Designing a small binder for a Sphingomonas DUF4142 protein

A lysine on one of the target's helices stands out at this site, with a pair of binder aspartates at its charged tip and a phenylalanine against its side. The target is a DUF4142 domain-containing protein from Sphingomonas sp. SRS2, and the binder is a 65-residue helical miniprotein. All structures and binding effects here are computed, not measured, and may be mistaken.

Target sequence: MHARFPLLIVGSMAAAAFAQSPRTTATDYIASAGASDLYEKTSSELVLKDAGNEGVRDFANMMIRDHSNTTQQVKTAATSAGLQVPPPKLMPKHKAMIDKLEKSSGAAREKLYIQQQLVAHQEALALHSGYAKGGDTPALKQVAAGAVPVIQQHLDLVKRLHSGAK

Starting binder: MSPISLFMNALAKNDELFDRAQEFFADVDDDDPAEFRRKLRRLFDEVSGEMSPDDVAEIRAYLAQ

Predicted starting complex, target first:
């Protein structure tokens, strides 16, 4: 067991370093999760236009599929709790990230996409794990908790892409 | 709000410093919260000169916890 403690730290020290405040409202979570998923779909569709690296293409297709699933799960849970789910909106940082991808191409775009995915998934991990712990709406806490292992898997995959791109 | 959102939203209109922050968050690999916070303070010192006063105040409040 001793070799597994630093392994998973099951969101311990690293998650604590990025964790949001305990009390997140459902409205804030819905908006943030929606914005995150919209960025993932938009950036992944963009990189698929000219990515030649098969690992990057597979990752981008996974982002579109899995983040569309998360959006649907949030919508279903929010609706079951009597909440409205407004159309998602990109944040200023997301608009800047998309603009930089649009202005790049080929291998440079692939490298930038991987770098952005590392950052976006660290933030998504903090978002979903934070809401699972301190959120105010049980149905949405369950969605957030289920998203955590999916986001962790994505982060592990993109770390390998980053290492292989050296 | 996460430190990623605080920094990157504050720098969204400064390409060079946005890239610097993006590289920092992409490359940081700290299991030690105290070490991460110390590196985060160093990043803030490096990039805060180009932030709005409101963004500076918000990030300083976060770091003072």
């Amino acid at each position: 067991m001793h070799a597994r403690f630093p392994l998973l730290i099951v969101g311990s020290m690293a998650a604590a370093a990025f964790a949001q405040s305990p009390r997140t409202t459902a409205t804030d979570y819905i908006a943030s999760a929606g914005a995150s998923d919209l960025y993932e779909k938009t950036s992944s569709e963009l990189v698929l236009k000219d990515a030649g690296n098969e690992g990057v293409r597979d990752f981008a297709n996974m982002m579109i599929r899995d983040h569309s699933n998360t959006t649907q799960q949030v919508k279903t849970a929010a609706t079951s709790a009597g909440l409205q789910v407004p159309p998602p909106k990109l944040m200023p940082k997301h608009k800047a990230m998309i603009d930089k991808l649009e202005k790049s191409s080929g291998a440079a775009r692939e490298k930038l996409y991987i770098q952005q995915q590392l950052v976006a998934h660290q933030e998504a991990l903090a978002l979903h794990s934070g809401y699972a712990k301190g959120g105010d709406t049980p149905a949405l806490k369950q969605v957030a908790a289920g998203a955590v292992p999916v986001i962790q898997q994505h982060l592990d995959l993109v770390k390998r892409l980053h290492s292989g791109a050296k | 709000m996460s430190p990623i959102s605080l920094f990157m939203n504050a720098l969204a209109k400064n390409d060079e410093l946005f890239d610097r922050a993006q590289e920092f968050f992409a490359d940081v690999d700290d299991d030690d919260p105290a070490e991460f916070r110390r590196k985060l303070r160093r990043l803030f010192d490096e990039v805060s000169g180009e932030m709005s006063p409101d963004d500076v105040a918000e990030i300083r409040a976060y770091l003072a916890q």

That lysine is the target's Lys100, and it faces the binder's second helix, which also reaches Met97 and the stretch from Gln115 to Gln122. The binder's first helix lies against the target's Lys93 and Glu123. Each round makes one substitution in the baseline, the best design so far, and compares the two.

The first round changes the binder's Ala26 to Ser, and the modelled interaction gets weaker. Serine still touches the target's Leu118, but the binder shifts, separating its Ile4 from Gln122 and its Gln22 from Gln115. A hydroxyl probably suits the leucine's nonpolar surface less well than a plain methyl does. Alanine stays.

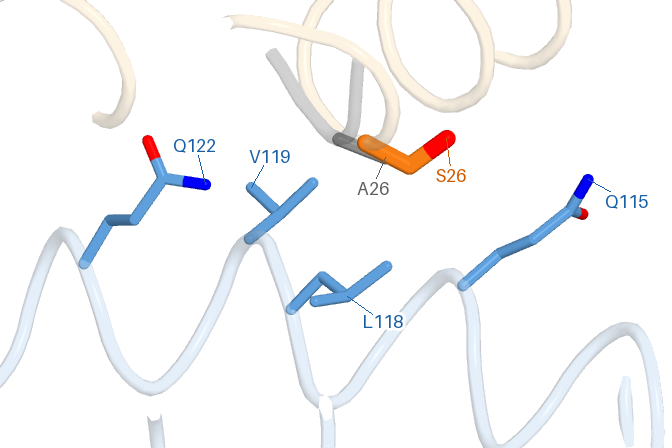
Ala26 to Ser near the target's Gln115, Leu118, Val119 and Gln122, with the old side chain gray, the new one orange and target residues blue. These views use one predicted model apiece and draw its polar contacts as dashes; the description keeps to bonds found in a majority of the models.

Ala12 to Phe is strongly disfavored by the calculation. The alanine sits in the loop between the binder's first two helices, resting on the target's Pro92. With phenylalanine there is no reliable placement of the binder, perhaps because the ring needs more room than this spot offers.

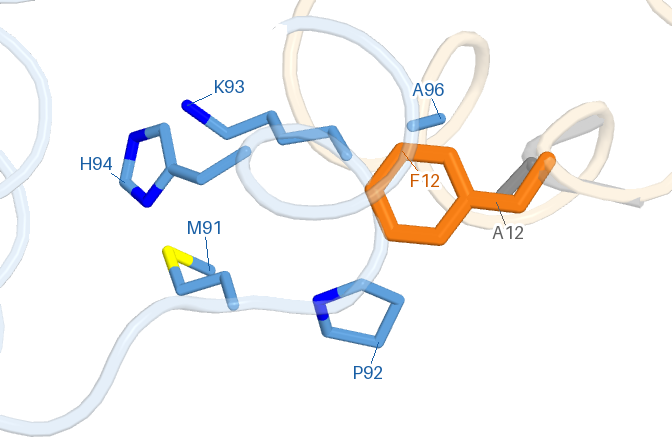
Ala12 to Phe, laid onto the baseline pose, with the target's Met91, Pro92, Lys93, His94 and Ala96.

With Phe25 to Leu, in the binder's second helix, the modelled interaction becomes much weaker. Leucine keeps the contact with the target's Val119, but the backbone hydrogen bond to Gln122 disappears and the binder's Ile4 leaves Val119. The shifted pose gains other contacts, including a hydrogen bond from the binder's Asp27 to His162, without making up the loss. The broad, flat ring may help set how the helix lies.

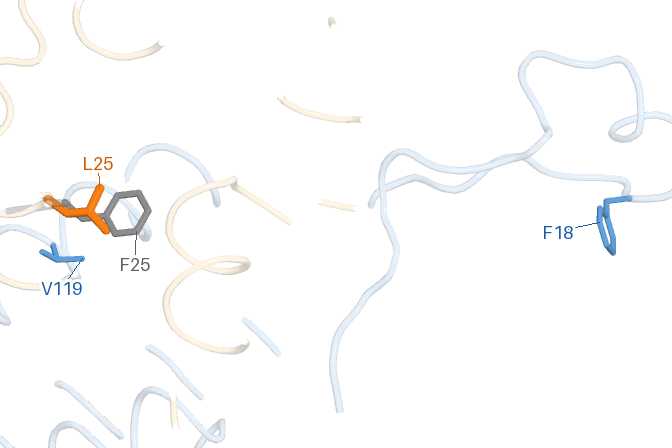
Phe25 to Leu beside the target's Phe18 and Val119.

The calculation also heavily disfavors Ile4 to Arg. This isoleucine, in the binder's first helix, lies against the target's Val119, Gln122 and Glu123. Arginine could in principle pair with the glutamate, yet no dependable complex emerges. A long, charged side chain seems a poor replacement for nonpolar cover over the valine.

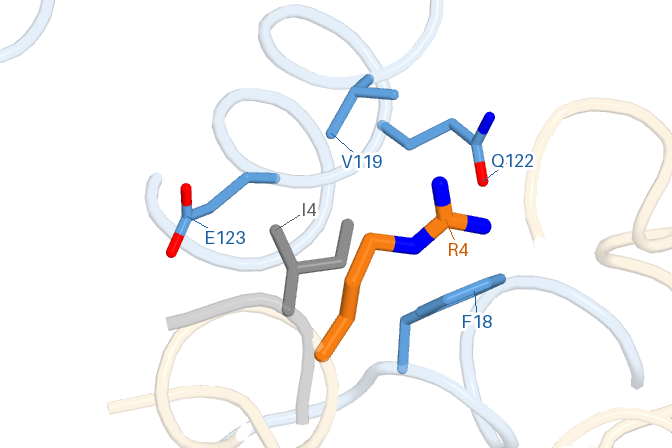
Ala-free Ile4 to Arg, laid onto the baseline pose, with the target's Phe18, Val119, Gln122 and Glu123.

Back in the binder's loop, Ala12 to Leu makes the modelled interaction far weaker. As with phenylalanine, the alanine's contact with the target's Pro92 gives way to an uncertain pose. Since an aromatic and an aliphatic replacement fare alike, size is the likely problem.

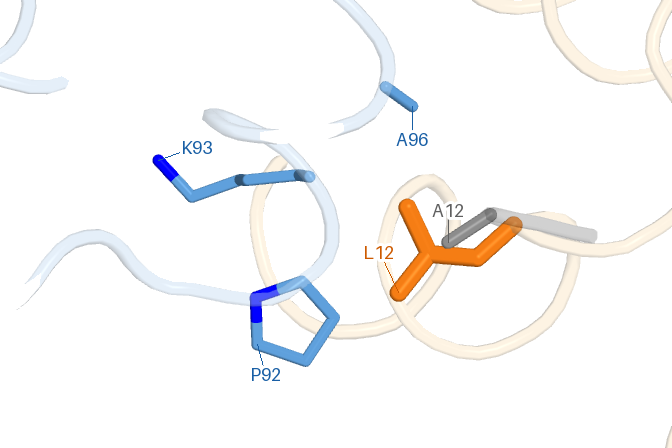
Ala12 to Leu, laid onto the baseline pose, with the target's Pro92, Lys93 and Ala96.

Gln22 to Met is favored by the calculation. From the binder's second helix, glutamine touches the target's Gln115, Gln116 and Val119 without hydrogen bonding to them. Methionine keeps those contacts and also reaches Met97, so a flexible, nonpolar chain appears to fill this space better than one ending in an amide. The pose adjusts, with the binder's Ser2 settling against Glu123 and its Ile4 leaving Gln122. Met22 joins the baseline.

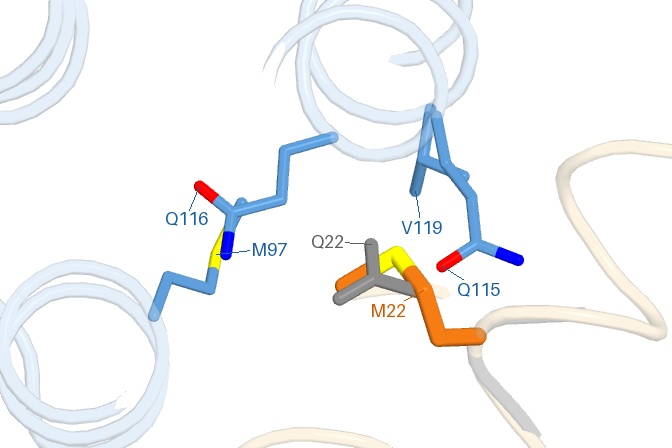
Gln22 to Met among the target's Met97, Gln115, Gln116 and Val119.

The modelled interaction weakens sharply when the binder's Phe18 changes to Tyr. This second-helix phenylalanine nestles among the target's Lys93, Ala96, Met97 and Lys100. Tyrosine adds only a hydroxyl, but the binder can no longer be placed with confidence. The pocket may have neither room nor a hydrogen-bonding partner for that group.

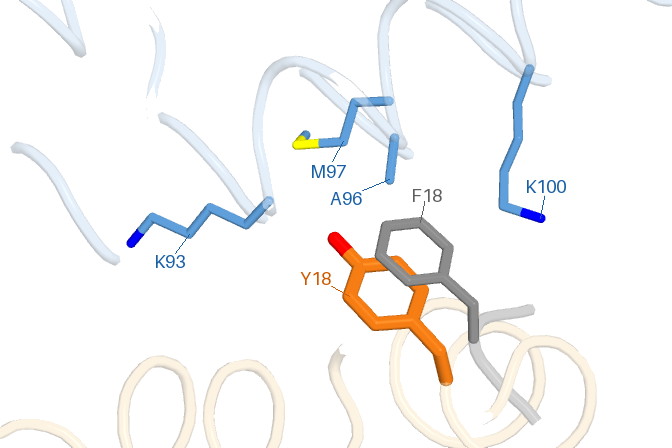
Phe18 to Tyr with the target's Lys93, Ala96, Met97 and Lys100.

Asn9 to Met, in the binder's first helix, comes out disfavored by the calculation. Asparagine touches the target's Lys93 and hydrogen bonds to its backbone. Methionine spreads across Met91, Pro92 and Lys93 but gives up that bond, while the binder's Ser2 loses Glu123 and its Ile4 trades Val119 for Gln122. Here a well-placed polar bond seems worth more than added nonpolar contact.

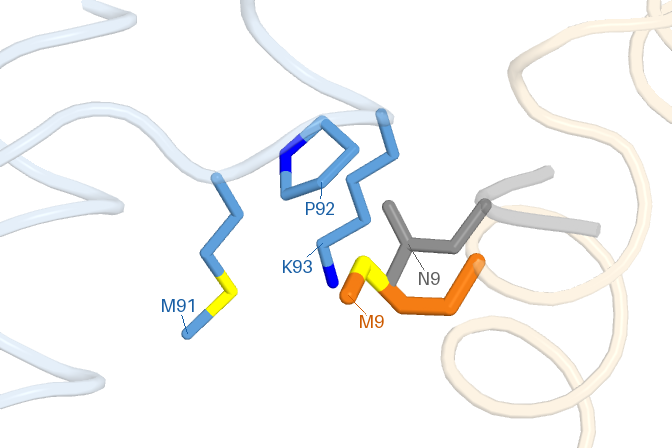
Asn9 to Met beside the target's Met91, Pro92 and Lys93.

Changing the binder's Phe25 to Gln leaves a far weaker modelled interaction. The ring that covers the target's Val119 is gone, and no trustworthy pose remains. Taken with the leucine result, this suggests that the position needs the size and shape of the ring as well as its nonpolar character.

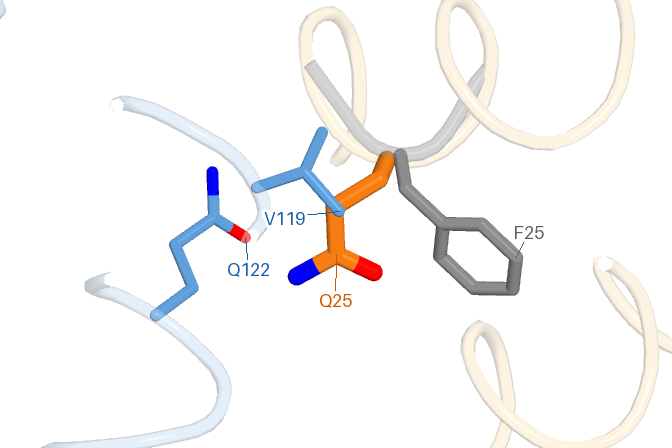
Phe25 to Gln, laid onto the baseline pose, with the target's Val119 and Gln122.

Asp19 to Arg, in the binder's second helix, is disfavored by a wide margin in the calculation. Aspartate forms a salt bridge with the target's Lys100, whereas arginine, presumably repelled by the lysine, finds no lasting partner. The binder's Ser2 and Ile4 also lose Glu123 and Val119, respectively. A new salt bridge between the binder's Asp30 and the target's Lys159 does not compensate.

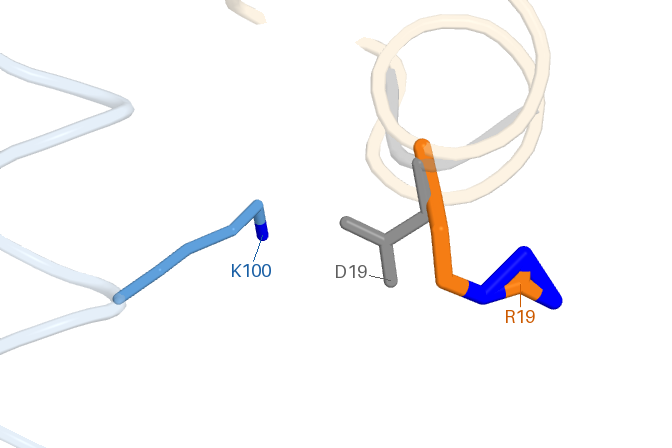
Asp19 to Arg facing the target's Lys100.

One turn along the same helix, Asp15 to Asn weakens the modelled interaction. The salt bridge to the target's Lys100 becomes a hydrogen bond from a neutral amide, with some rearrangement around the binder's Ser2 and Ile4. The two side chains have nearly the same shape, so the negative charge is probably what matters.

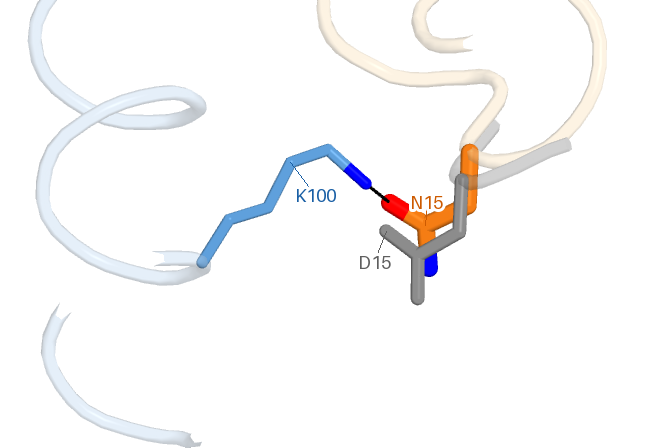
Asp15 to Asn facing the target's Lys100.

At the binder's C-terminus, the calculation disfavors Gln65 to His. Neither residue keeps a consistent contact with the target. Elsewhere, the binder's Ile4 gains Gln122, while its Ser2 and Ser5 lose part of their hold on Glu123. The contacts do not explain how the tail would cause this.

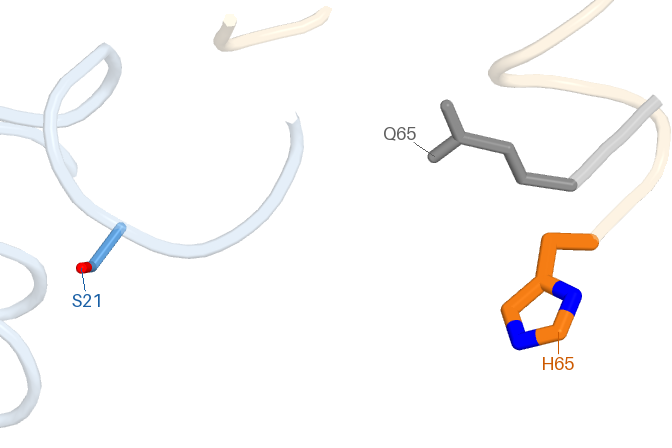
Gln65 to His with the target's Ser21.

The modelled interaction gets stronger with Asp30 to Thr, in a loop after the binder's second helix. Neither aspartate nor threonine holds on to the target, and although the pose shifts, no new contact accounts for the gain. Removing a charge from this very acidic loop might alter its shape, but that is a guess. Thr30 is carried forward alongside Met22.

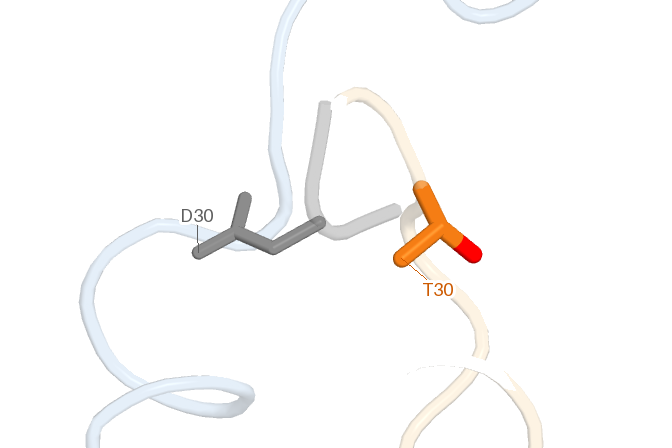
Asp30 to Thr, with no target residue close enough to be drawn.

Ile4 to Phe leaves the modelled interaction about the same. The ring touches the target's Val119 and Glu123, just as isoleucine does. As the pose moves, the binder gains contacts with Met91, Gln115 and Gln152, but its Ser2 and the backbone of its Ser5 let go of Glu123. Given the arginine result, this position appears to tolerate bulk if it is nonpolar. The baseline keeps isoleucine.

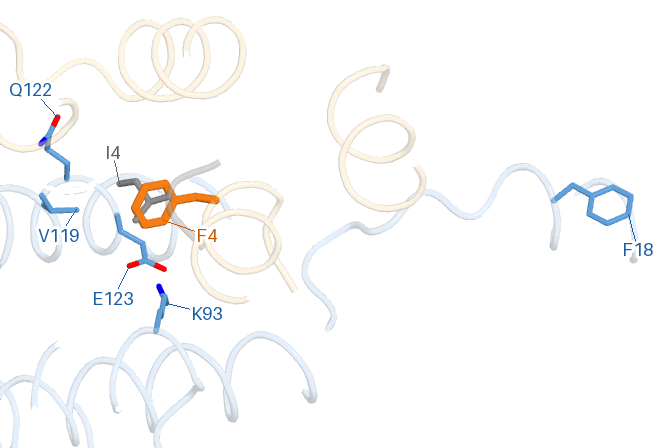
Ile4 to Phe with the target's Phe18, Lys93, Val119, Gln122 and Glu123.

Next door, Ser5 to Asp makes the modelled interaction much weaker. In the baseline, this binder serine hydrogen bonds to both Lys93 and Glu123 of the target. Aspartate gains a salt bridge to the lysine, but loses the hydrogen bonds to the glutamate and puts a negative charge beside it, and the pose shifts. A neutral hydroxyl can serve both of these oppositely charged neighbors, which likely explains its advantage.

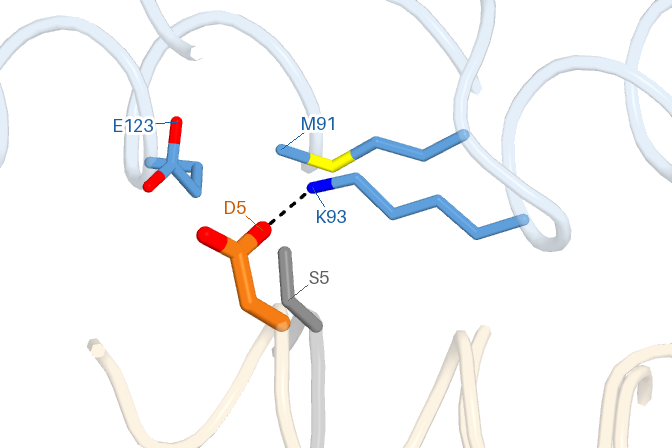
Ser5 to Asp with the target's Met91, Lys93 and Glu123.

Tyr62 to Ala, in the binder's fourth helix, is disfavored by the calculation. Neither side chain has a persistent target contact, yet the binder moves, its Ser2 losing Glu123 and its Ile4 losing Val119. The tyrosine may support the binder's own fold, though the contacts cannot show this.

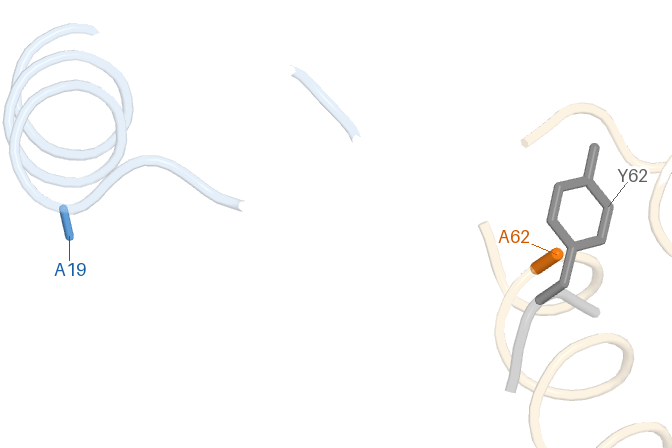
Tyr62 to Ala with the target's Ala19.

The best design overall carries Gln22 to Met and Asp30 to Thr. Its modelled interaction is far stronger than that of the starting binder, and its interface is predicted with confidence.

Final binder: MSPISLFMNALAKNDELFDRAMEFFADVDTDDPAEFRRKLRRLFDEVSGEMSPDDVAEIRAYLAQ

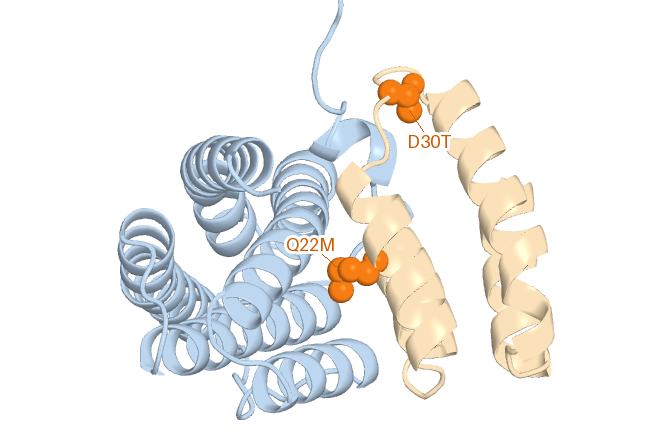
The whole final complex, with the target pale blue, the binder pale orange and the side chains that differ from the start as orange spheres.

For this target, the predictions favor a nonpolar center on the binder's second helix. That means Phe18 in the pocket formed by the target's Lys93, Ala96, Met97 and Lys100, Met22 reaching between Met97 and Val119, and Phe25 over Val119. Binder position 4 adds to that cover with isoleucine or, about equally, phenylalanine. Around the center, the predictions favor the binder's Asp15 and Asp19 facing Lys100, its Asn9 bonding to the backbone of Lys93, and its Ser2 and Ser5 at Glu123. Alanine is preferred at binder positions 12 and 26, and threonine at 30 helps for reasons that remain unclear.

The predictions argue against bulk at binder position 12, an added hydroxyl at 18 or 26, and loss of the ring at 25. They also disfavor arginine at 4, a negative charge at 5, and neutralizing or reversing the charges that face the target's Lys100. Even residues away from the interface deserve care, since the substitutions at the binder's Tyr62 and Gln65 both weaken the modelled interaction.